Design notes: a minibinder for the coenzyme F420:L-glutamate ligase-like domain-containing protein from Archaea

Target, coenzyme F420:L-glutamate ligase-like domain-containing protein: MITTPVTEIPLVSPGDDVGGLLLNGLSENEIELENGDMIVVAQTIVSKAEGNVVNLESVRPSSEAERFGEELGKDPRKMEMILRETESIVRQAHVLISQTKHGFVCANAGVDSSNVGEGKVTLLPRDPDRSAKEIRDLILEEIGKRVGVIISDSWGRPFRLGAVGFAIGIAGIKPLEDLRGRKDAYGRELKSTSVAPPDALAAVASLDMGEADEKIPAVVIRDPPCELKEGSISDLIRSEEKDLFR
Starting binder, 91 residues: GTGFLRELLAILEDPDRPFTVQDLQAIGERAIRGNERLAEESKGDPARQNYSYRVIAATDVIIEQSYKGMLAKDVRMYLIAIYRIAIRRLS

Predicted starting complex, target first:
């Protein structure tokens, strides 16, 4: 398995074609895609291209956002955007841990002031699976290659230090691999049966991407231990009824 | 330094060496401990310290997945990729 960072992707503006920018970056780096490659794309460039950038000067915070701003010591306009992106609040501490409308549980509902201009925030892509599919389909149309695409975001995780990449949208990669009924070297049946290749690939890719401030918004992964298959990121999202920690 | 990563990568890339999943989990734990030491040694270099934490995080994702029935060859492949990238970035 080999990873190749895609450099030379310019700053992304609303209305830009992410797939087109990616293809130009691949050409400039002399990277030739092959069938079965997986491409990890940072959600930040997808969000910017899709116009998910908000100028906080245009935001009038609600009474609830003002209250959270005071309690947490944060800009009430940013809190307003966090609350708009929040389906439910999971934990309130020095940061708001929210379930987003997609079903992701993350800090600030994915609202981020990094890598945008002063007084602005980004929101997560509206439909990251659709975003991934559009990039995958453009690659097939323009260069005739069958690839998987993963939209990734970098998150901390409970009990451990360090941010790591997680998949938030997919095209051409199955979210869970069911290994139930497989046997180990001693003939014992495997009782834990599900692995998440998109998250594993996002974690590996995040080592090249950094925190997006390293200006590497995409990584090509050659010879990954997974096949091209269709699936939805919603298949990785644990239902609230089955969540042991809420 | 990063000598522990080159040692672990040489072990992982040996074509004549068979691995169980348990062997690979142990290699991953050695990489975690080595990067904890590197992060401690790098207190004056926040970028290097932060990157060592990210290598720990990526290794830990693969170890967690390995307890859910990954094939040893696939665990090995992910770990090789992580440590090849880490050597490139930390060198």
């Amino acid at each position: 398995m080999i990873t190749t960072p895609v450099t030379e992707i310019p700053l992304v503006s609303p209305g830009d074609d992410v797939g087109g920018l990616l293809l130009n970056g691949l050409s400039e780096n002399e990277i030739e895609l092959e069938n079965g490659d997986m491409i990890v794309v940072a959600q930040t460039i997808v969000s910017k291209a899709e116009g998910n950038v908000v100028n906080l000067e245009s935001v009038r915070p609600s009474s609830e956002a003002e209250r959270f701003g005071e309690e947490l010591g944060k800009d009430p306009r940013k809190m307003e955007m966090i609350l708009r992106e929040t389906e439910s609040i999971v934990r309130q501490a020095h940061v708001l841990i929210s379930q987003t409308k997609h079903g992701f549980v993350c800090a600030n509902a994915g609202v981020d002031s990094s890598n945008v201009g002063e007084g602005k925030v980004t929101l997560l892509p509206r439909d990251p699976d659709r975003s991934a599919k559009e990039i995958r389909d453009l690659i097939l149309e323009e260069i005739g290659k069958r690839v998987g695409v993963i939209i990734s975001d970098s998150w901390g995780r409970p009990f451990r230090l360090g941010a790591v990449g997680f998949a938030i949208g997919i095209a051409g990669i199955k979210p869970l691999e069911d290994l139930r009924g497989r046997k180990d070297a001693y003939g014992r049946e495997l009782k834990s049966t599900s692995v998440a290749p998109p998250d594993a690939l996002a974690a590996v890719a995040s080592l090249d991407m950094g925190e997006a401030d390293e200006k590497i918004p995409a990584v090509v992964i050659r010879d990954p231990p997974c096949e091209l298959k269709e699936g939805s990121i919603s298949d990785l999202i644990r239902s609230e009824e089955k969540d042991l920690f809420r | 330094g990063t000598g522990f990563l080159r040692e672990l990568l040489a072990i992982l890339e040996d074509p004549d060496r068979p691995f169980t999943v348990q062997d690979l989990q142990a290699i991953g734990e050695r990489a975690i401990r080595g990067n904890e030491r590197l992060a401690e040694e790098s207190k004056g270099d926040p970028a290097r310290q932060n990157y060592s934490y990210r290598v720990i995080a990526a290794t830990d994702v693969i170890i967690e997945q390995s307890y859910k029935g990954m094939l040893a060859k696939d665990v090995r492949m992910y770990l090789i990729a992580i440590y090849r990238i880490a050597i490139r970035r930390l060198s």

The structures and the binding effects described here are all computed predictions; none of them has been measured.

Round 1 tests R54I. The variant shows much poorer predicted binding than the starting design, which stays the working design. R54 is in helix 3 of the binder, where its side chain hydrogen-bonds to the backbone of the target's S206 and packs against G210. With I54 the model no longer places the binder with confidence, so there are no new contacts to read. A likely reason is that isoleucine is uncharged and its side chain cannot form hydrogen bonds.

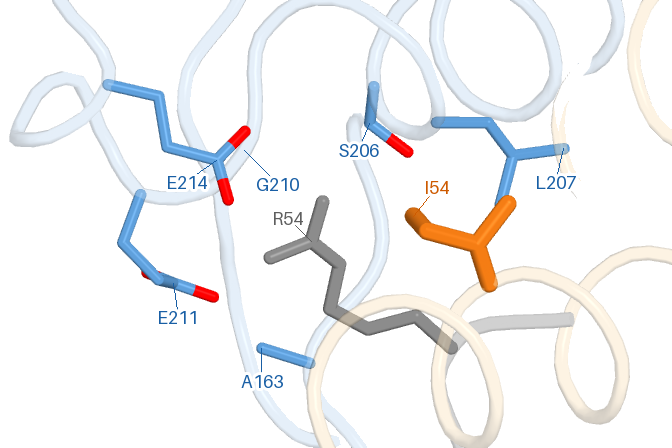
R54I laid onto the earlier design's pose, with target residues S206, G210 and E211 (old side chain gray, new orange, target blue). Dashes in these pictures mark polar contacts in a single prediction; some don't hold up in repeat predictions, and the text doesn't count them.

Round 2 tests R89K. Computed for this mutation: far weaker binding to the target, and the working design is kept. R89, in helix 4, hydrogen-bonds through its side chain to the backbone of the target's L207 and D208 and forms a salt bridge with E214. K89 keeps the positive charge, yet the binder loses its confident placement. Charge alone is probably not enough here: lysine has fewer hydrogen-bonding groups than arginine and may not serve all of these partners.

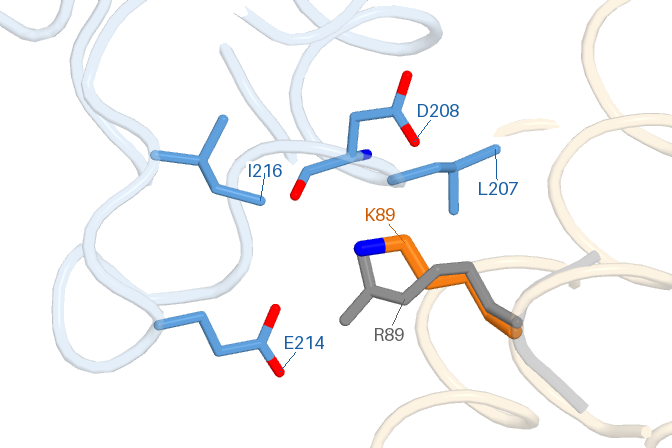
R89K laid onto the earlier design's pose, with target residues L207, D208 and E214.

Round 3 tests A58F. As far as binding the target goes, the mutation is predicted to be strongly detrimental, and it is not carried forward. A58 is a small helix 3 residue resting against the target's A203 and L207. With F58 the model settles on no reliable arrangement. The likely problem is size, since a phenylalanine ring needs much more room than a methyl group.

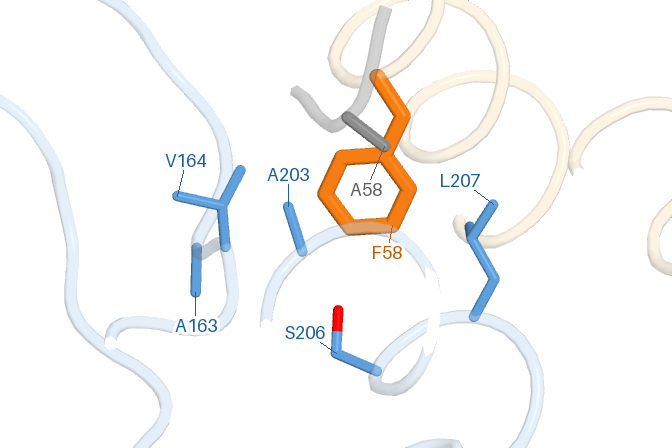
A58F with target residues V164, A203, S206 and L207.

Round 4 combines Q65M/Y78R. After these mutations, the binder is predicted to hold on to the target far more loosely than the working design does, so the working design is unchanged. Q65, in helix 3, packs on the target's V195 and hydrogen-bonds through its side chain to the backbone of A196. Y78, in helix 4, lies against M1, A200, L201 and P225. Neither replacement has a trustworthy position in the model. Methionine cannot replace the hydrogen bond, and arginine brings a charge to a largely nonpolar patch; either could contribute, and the round does not separate them.

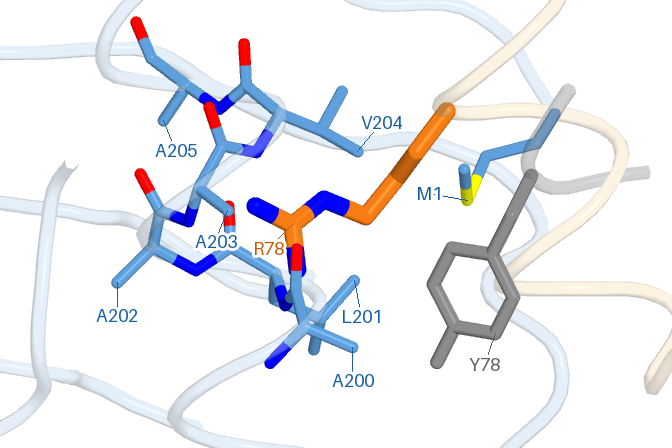
Y78R laid onto the earlier design's pose, with target residues M1, A200, L201 and V204.

Round 5 combines Y51N/R89S. The variant shows much poorer predicted binding, and the working design stays. Y51, in helix 3, uses its side chain to hydrogen-bond to the backbone of the target's L207 and also packs on that residue. R89 has the contacts described in round 2. The modelled interface is no longer well defined with N51 and S89. Both new side chains are polar but small, and serine has no charge to offer E214, which probably matters; the share of each mutation is unknown.

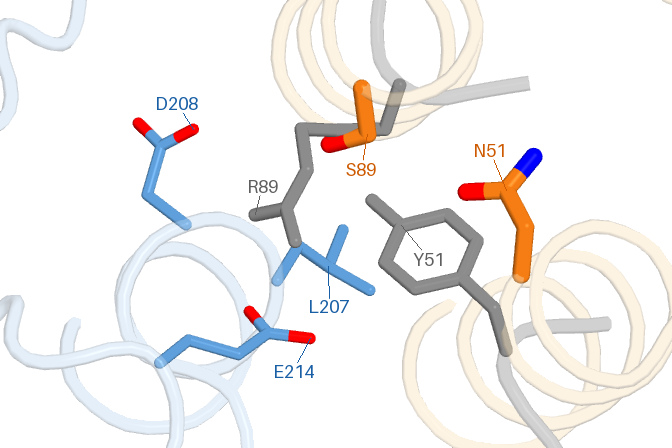
Y51N/R89S laid onto the earlier design's pose, with target residues L207, D208 and E214.

Round 6 tests Y51R on its own. Computed for this mutation: far weaker binding to the target, and Y51 remains in the working design. The tyrosine's hydrogen bond and packing at the target's L207 are as before, and R51 gets no dependable placement. Arginine can still form hydrogen bonds, so the loss may come from giving up the aromatic ring beside L207.

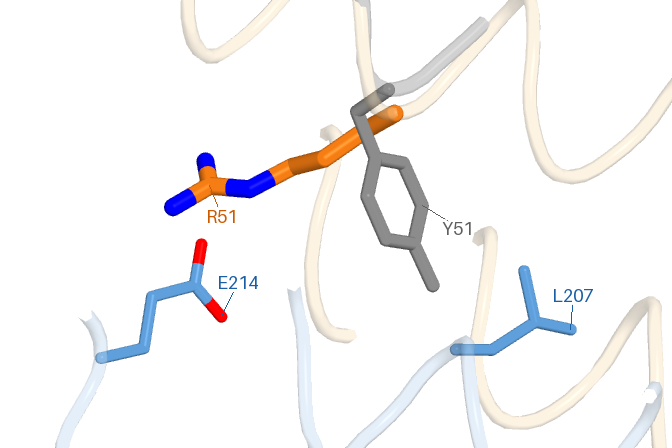
Y51R laid onto the earlier design's pose, with target residues L207 and E214.

Round 7 combines I56M/A58F. As far as binding the target goes, the pair is predicted to be strongly detrimental, and neither mutation is kept. This time the model does give a readable interface. I56 only grazes the target's R157, and M56 has no lasting contact. F58 packs on V164, A203, S206 and L207, more of the target than A58 reaches, and the binder's R54 gains a salt bridge with E211. But A57 loses V164, V61 loses A203 and I62 loses A200. The bulky ring probably gains its own contacts at its neighbors' expense.

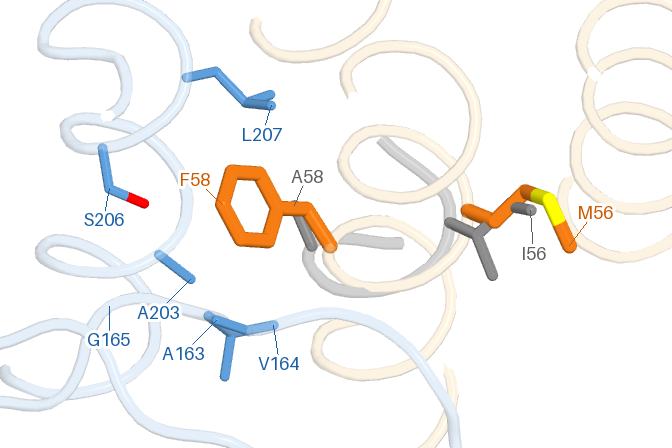
I56M/A58F with target residues V164, A203, S206 and L207.

Round 8 combines R54L/I62M. After these mutations, the binder is predicted to hold on to the target far more loosely than the working design does, and the working design stands. R54 makes the S206 and G210 contacts seen in round 1, while I62, also in helix 3, packs on the target's A200. No clear interface survives in the model. Leucine, like isoleucine, lacks a charge and a hydrogen-bonding side chain, which fits round 1. The effect of I62M cannot be read from this pair.

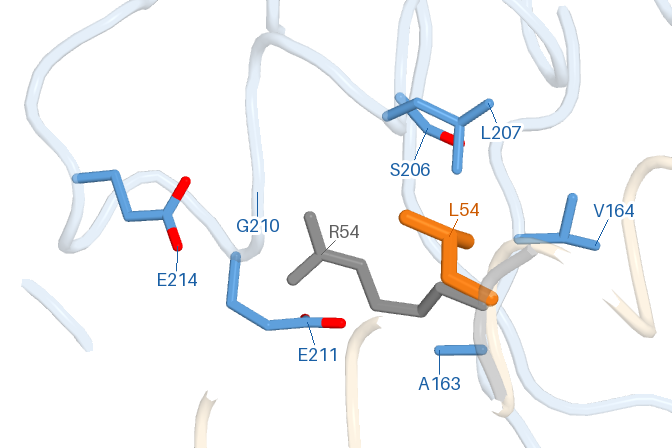
R54L laid onto the earlier design's pose, with target residues S206, G210 and E211.

Round 9 combines Q65V/Y78F. The variant shows much poorer predicted binding, and the working design is retained. Q65 again stands to lose its side-chain hydrogen bond to the backbone of the target's A196, which valine cannot make. Y78F keeps the ring and removes only the hydroxyl. No hydrogen bond from that hydroxyl is seen in the working design, so the contacts do not explain why F78 should hurt, if it does. The model finds no convincing pose for the pair.

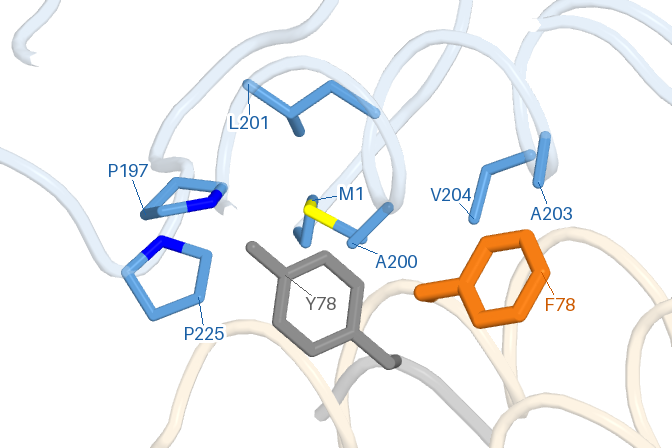
Y78F laid onto the earlier design's pose, with target residues M1, A200, L201 and P225.

Round 10 combines A57F/R84T. Computed for this pair: tighter binding to the target, and both mutations go into the working design. A57, in helix 3, touches only the target's V164. F57 covers R157, R160, L161, G162, A163 and V164. The binder's E64 also gains a salt bridge with R157, while D60 no longer packs on R160. In helix 4, R84 has only slight contact with M1, and T84 has none that lasts. The larger aromatic surface at 57 is the likely source of the gain, though R84T is not tested separately.

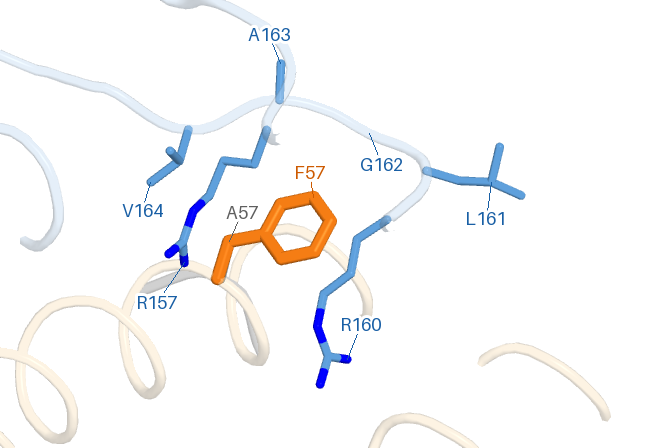
A57F with target residues R157, R160, L161, G162 and V164.

Round 11 combines K68Y/M77Q. As far as binding the target goes, the pair is predicted to be strongly detrimental, and the working design keeps K68 and M77. K68, at the end of helix 3, hydrogen-bonds through its own backbone to the target's T193 and packs there, with its positive charge near that of R238. M77, in helix 4, packs on M1 and P225. Both contacts become undefined in the model. Replacing greasy methionine with polar glutamine may cost packing, but the two effects remain entangled.

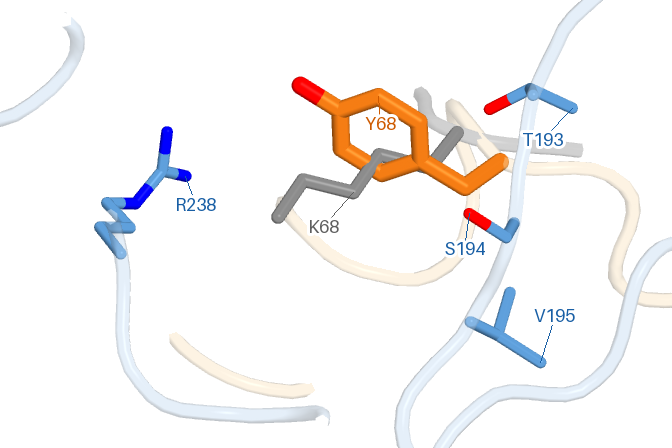
K68Y laid onto the earlier design's pose, with target residues T193, S194, V195 and R238.

Round 12 tests E64H. After this mutation, the binder is predicted to hold on to the target far more loosely than the working design does, so E64 stays. E64, in helix 3, forms the salt bridge with the target's R157 that appeared in round 10. With H64 the confident pose is gone. Histidine has no negative charge to pair with the arginine, which is the probable reason.

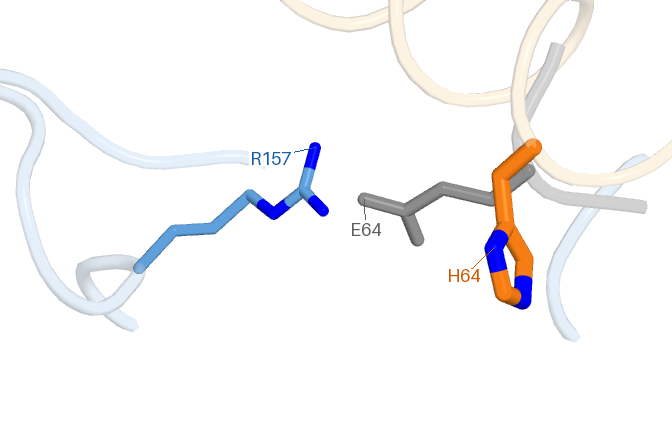
E64H laid onto the earlier design's pose, with target residue R157.

Round 13 combines Q65M/K68Q. The variant shows poorer predicted binding, a plain loss rather than a large one, and neither mutation is adopted. M65 packs on the target's A196, D199 and A200 but loses the side-chain hydrogen bond to the backbone of A196. Q68 loses the backbone hydrogen bond to T193 and only skims L179, T193, S194 and V195. R54 gains packing on E211, and A58 loses A203. The added packing at 65 probably does not repay the lost polar contacts.

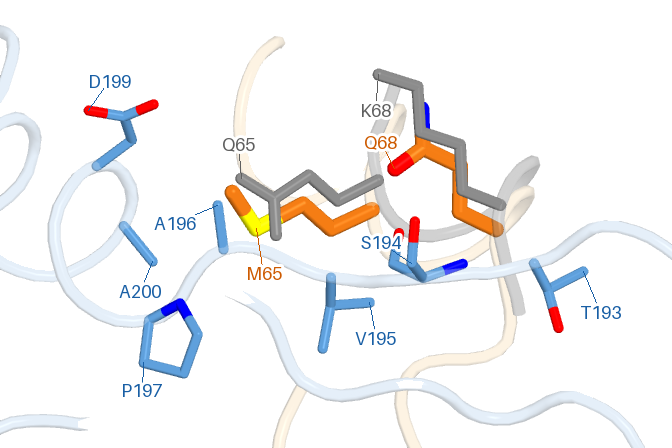
Q65M/K68Q with target residues T193, S194, V195, A196, D199 and A200.

Round 14 combines F57A/Y78D. Computed for this pair: far weaker binding to the target, and F57 and Y78 both stay. F57A restores the starting residue and gives up the broad surface around the target's R157 to V164. Y78 now packs on V204 as well as M1, A200, L201 and P225, and D78 would put a small, charged group there. The model offers no firm pose. The starting design had A57 and a confident pose, so F57A is unlikely to be the whole story.

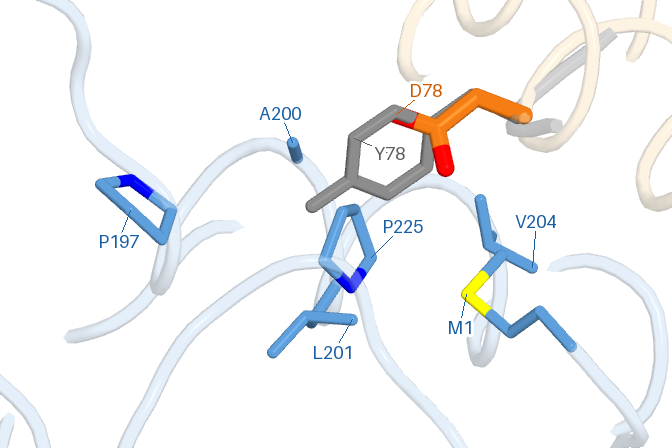
Y78D laid onto the earlier design's pose, with target residues M1, A200, L201, V204 and P225.

Round 15 combines M70V/Y78V. As far as binding the target goes, the pair is predicted to be strongly detrimental, and the working design is unchanged. M70, in a loop, packs on the target's V195; Y78 has the contacts just described. Neither valine is placed reliably. Valine is nonpolar but smaller than either residue it replaces, so lost contact area is a reasonable guess, with the blame undivided.

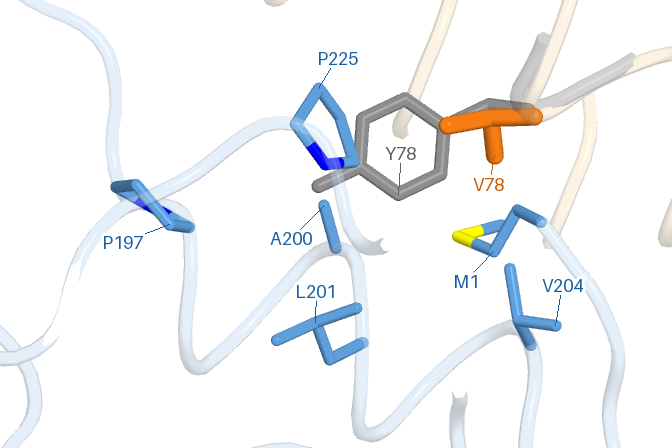
Y78V laid onto the earlier design's pose, with target residues M1, A200, L201, V204 and P225.

Round 16 tests M77K. After this mutation, the binder is predicted to hold on to the target more tightly than the working design does, and K77 is carried forward. M77 packs on the target's M1 and P225. K77 gives up M1, keeps P225 and forms a salt bridge with D223. The opposite charges probably account for the gain.

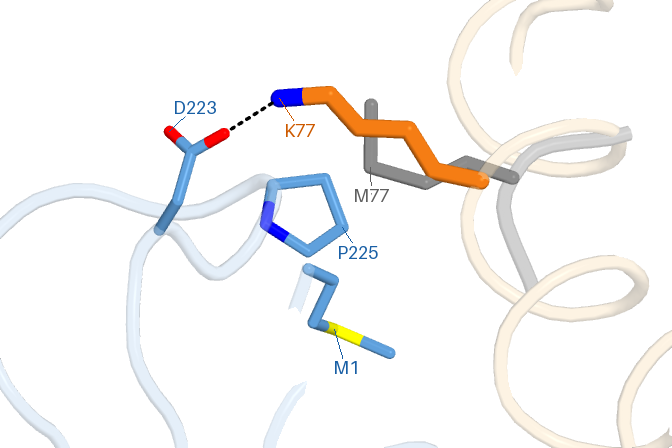
M77K with target residues M1, D223 and P225.

Round 17 combines D74V/K77Q. The variant shows much poorer predicted binding, and D74 and K77 remain. V74, in helix 4, still packs on the target's P225, as D74 does, so the contacts do not show what that mutation costs. Q77 loses the salt bridge with D223 and has only faint contact with M1 and P225. Glutamine carries no charge, which may explain part of the result.

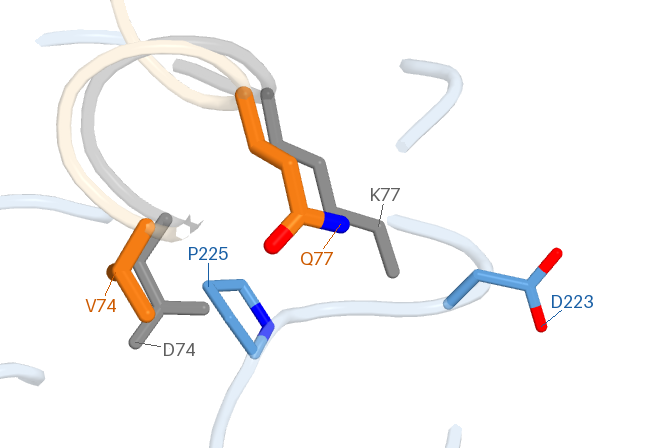
D74V/K77Q with target residues D223 and P225.

The best design overall is the one from round 16, which carries A57F/R84T/M77K relative to the start and is predicted to bind far better than it.

Final design: GTGFLRELLAILEDPDRPFTVQDLQAIGERAIRGNERLAEESKGDPARQNYSYRVIFATDVIIEQSYKGMLAKDVRKYLIAIYTIAIRRLS

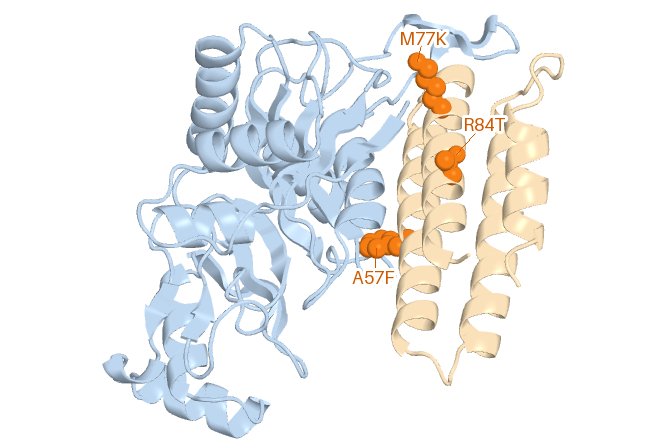
The whole final complex, target pale blue and binder pale orange, with the side chains that differ from the start as orange spheres.

The predictions favor a binder that meets this target with two helices, 3 and 4. At 54 and 89 they favor arginine, which pairs hydrogen bonds to the target's backbone with salt bridges to E211 and E214; R54I and R89K each fail alone. Position 51 wants tyrosine beside L207, and 58 wants a small residue, since phenylalanine fails there alone and in a pair. Position 57, one residue away, appears to suit a large aromatic over L161 to V164, with the caveat that A57F came with R84T. At 77 a positive charge facing D223 is favored, and glutamine fares badly there in two different pairs.

Other lessons are less certain. Every replacement tried at Y78 (R, F, D, V) does badly, but always with a partner, so keeping tyrosine against M1, A200, L201, V204 and P225 is the cautious choice. The same goes for Q65, whose side chain reaches the backbone of A196, and for K68, which in the final model also pairs with D243. E64H fails alone, but the salt bridge from E64 to R157 is not among the final model's main contacts, so its weight there is unclear. In general, the predictions advise against trading away charged or hydrogen-bonding side chains that already have a partner, and against adding bulk where a small residue fits closely.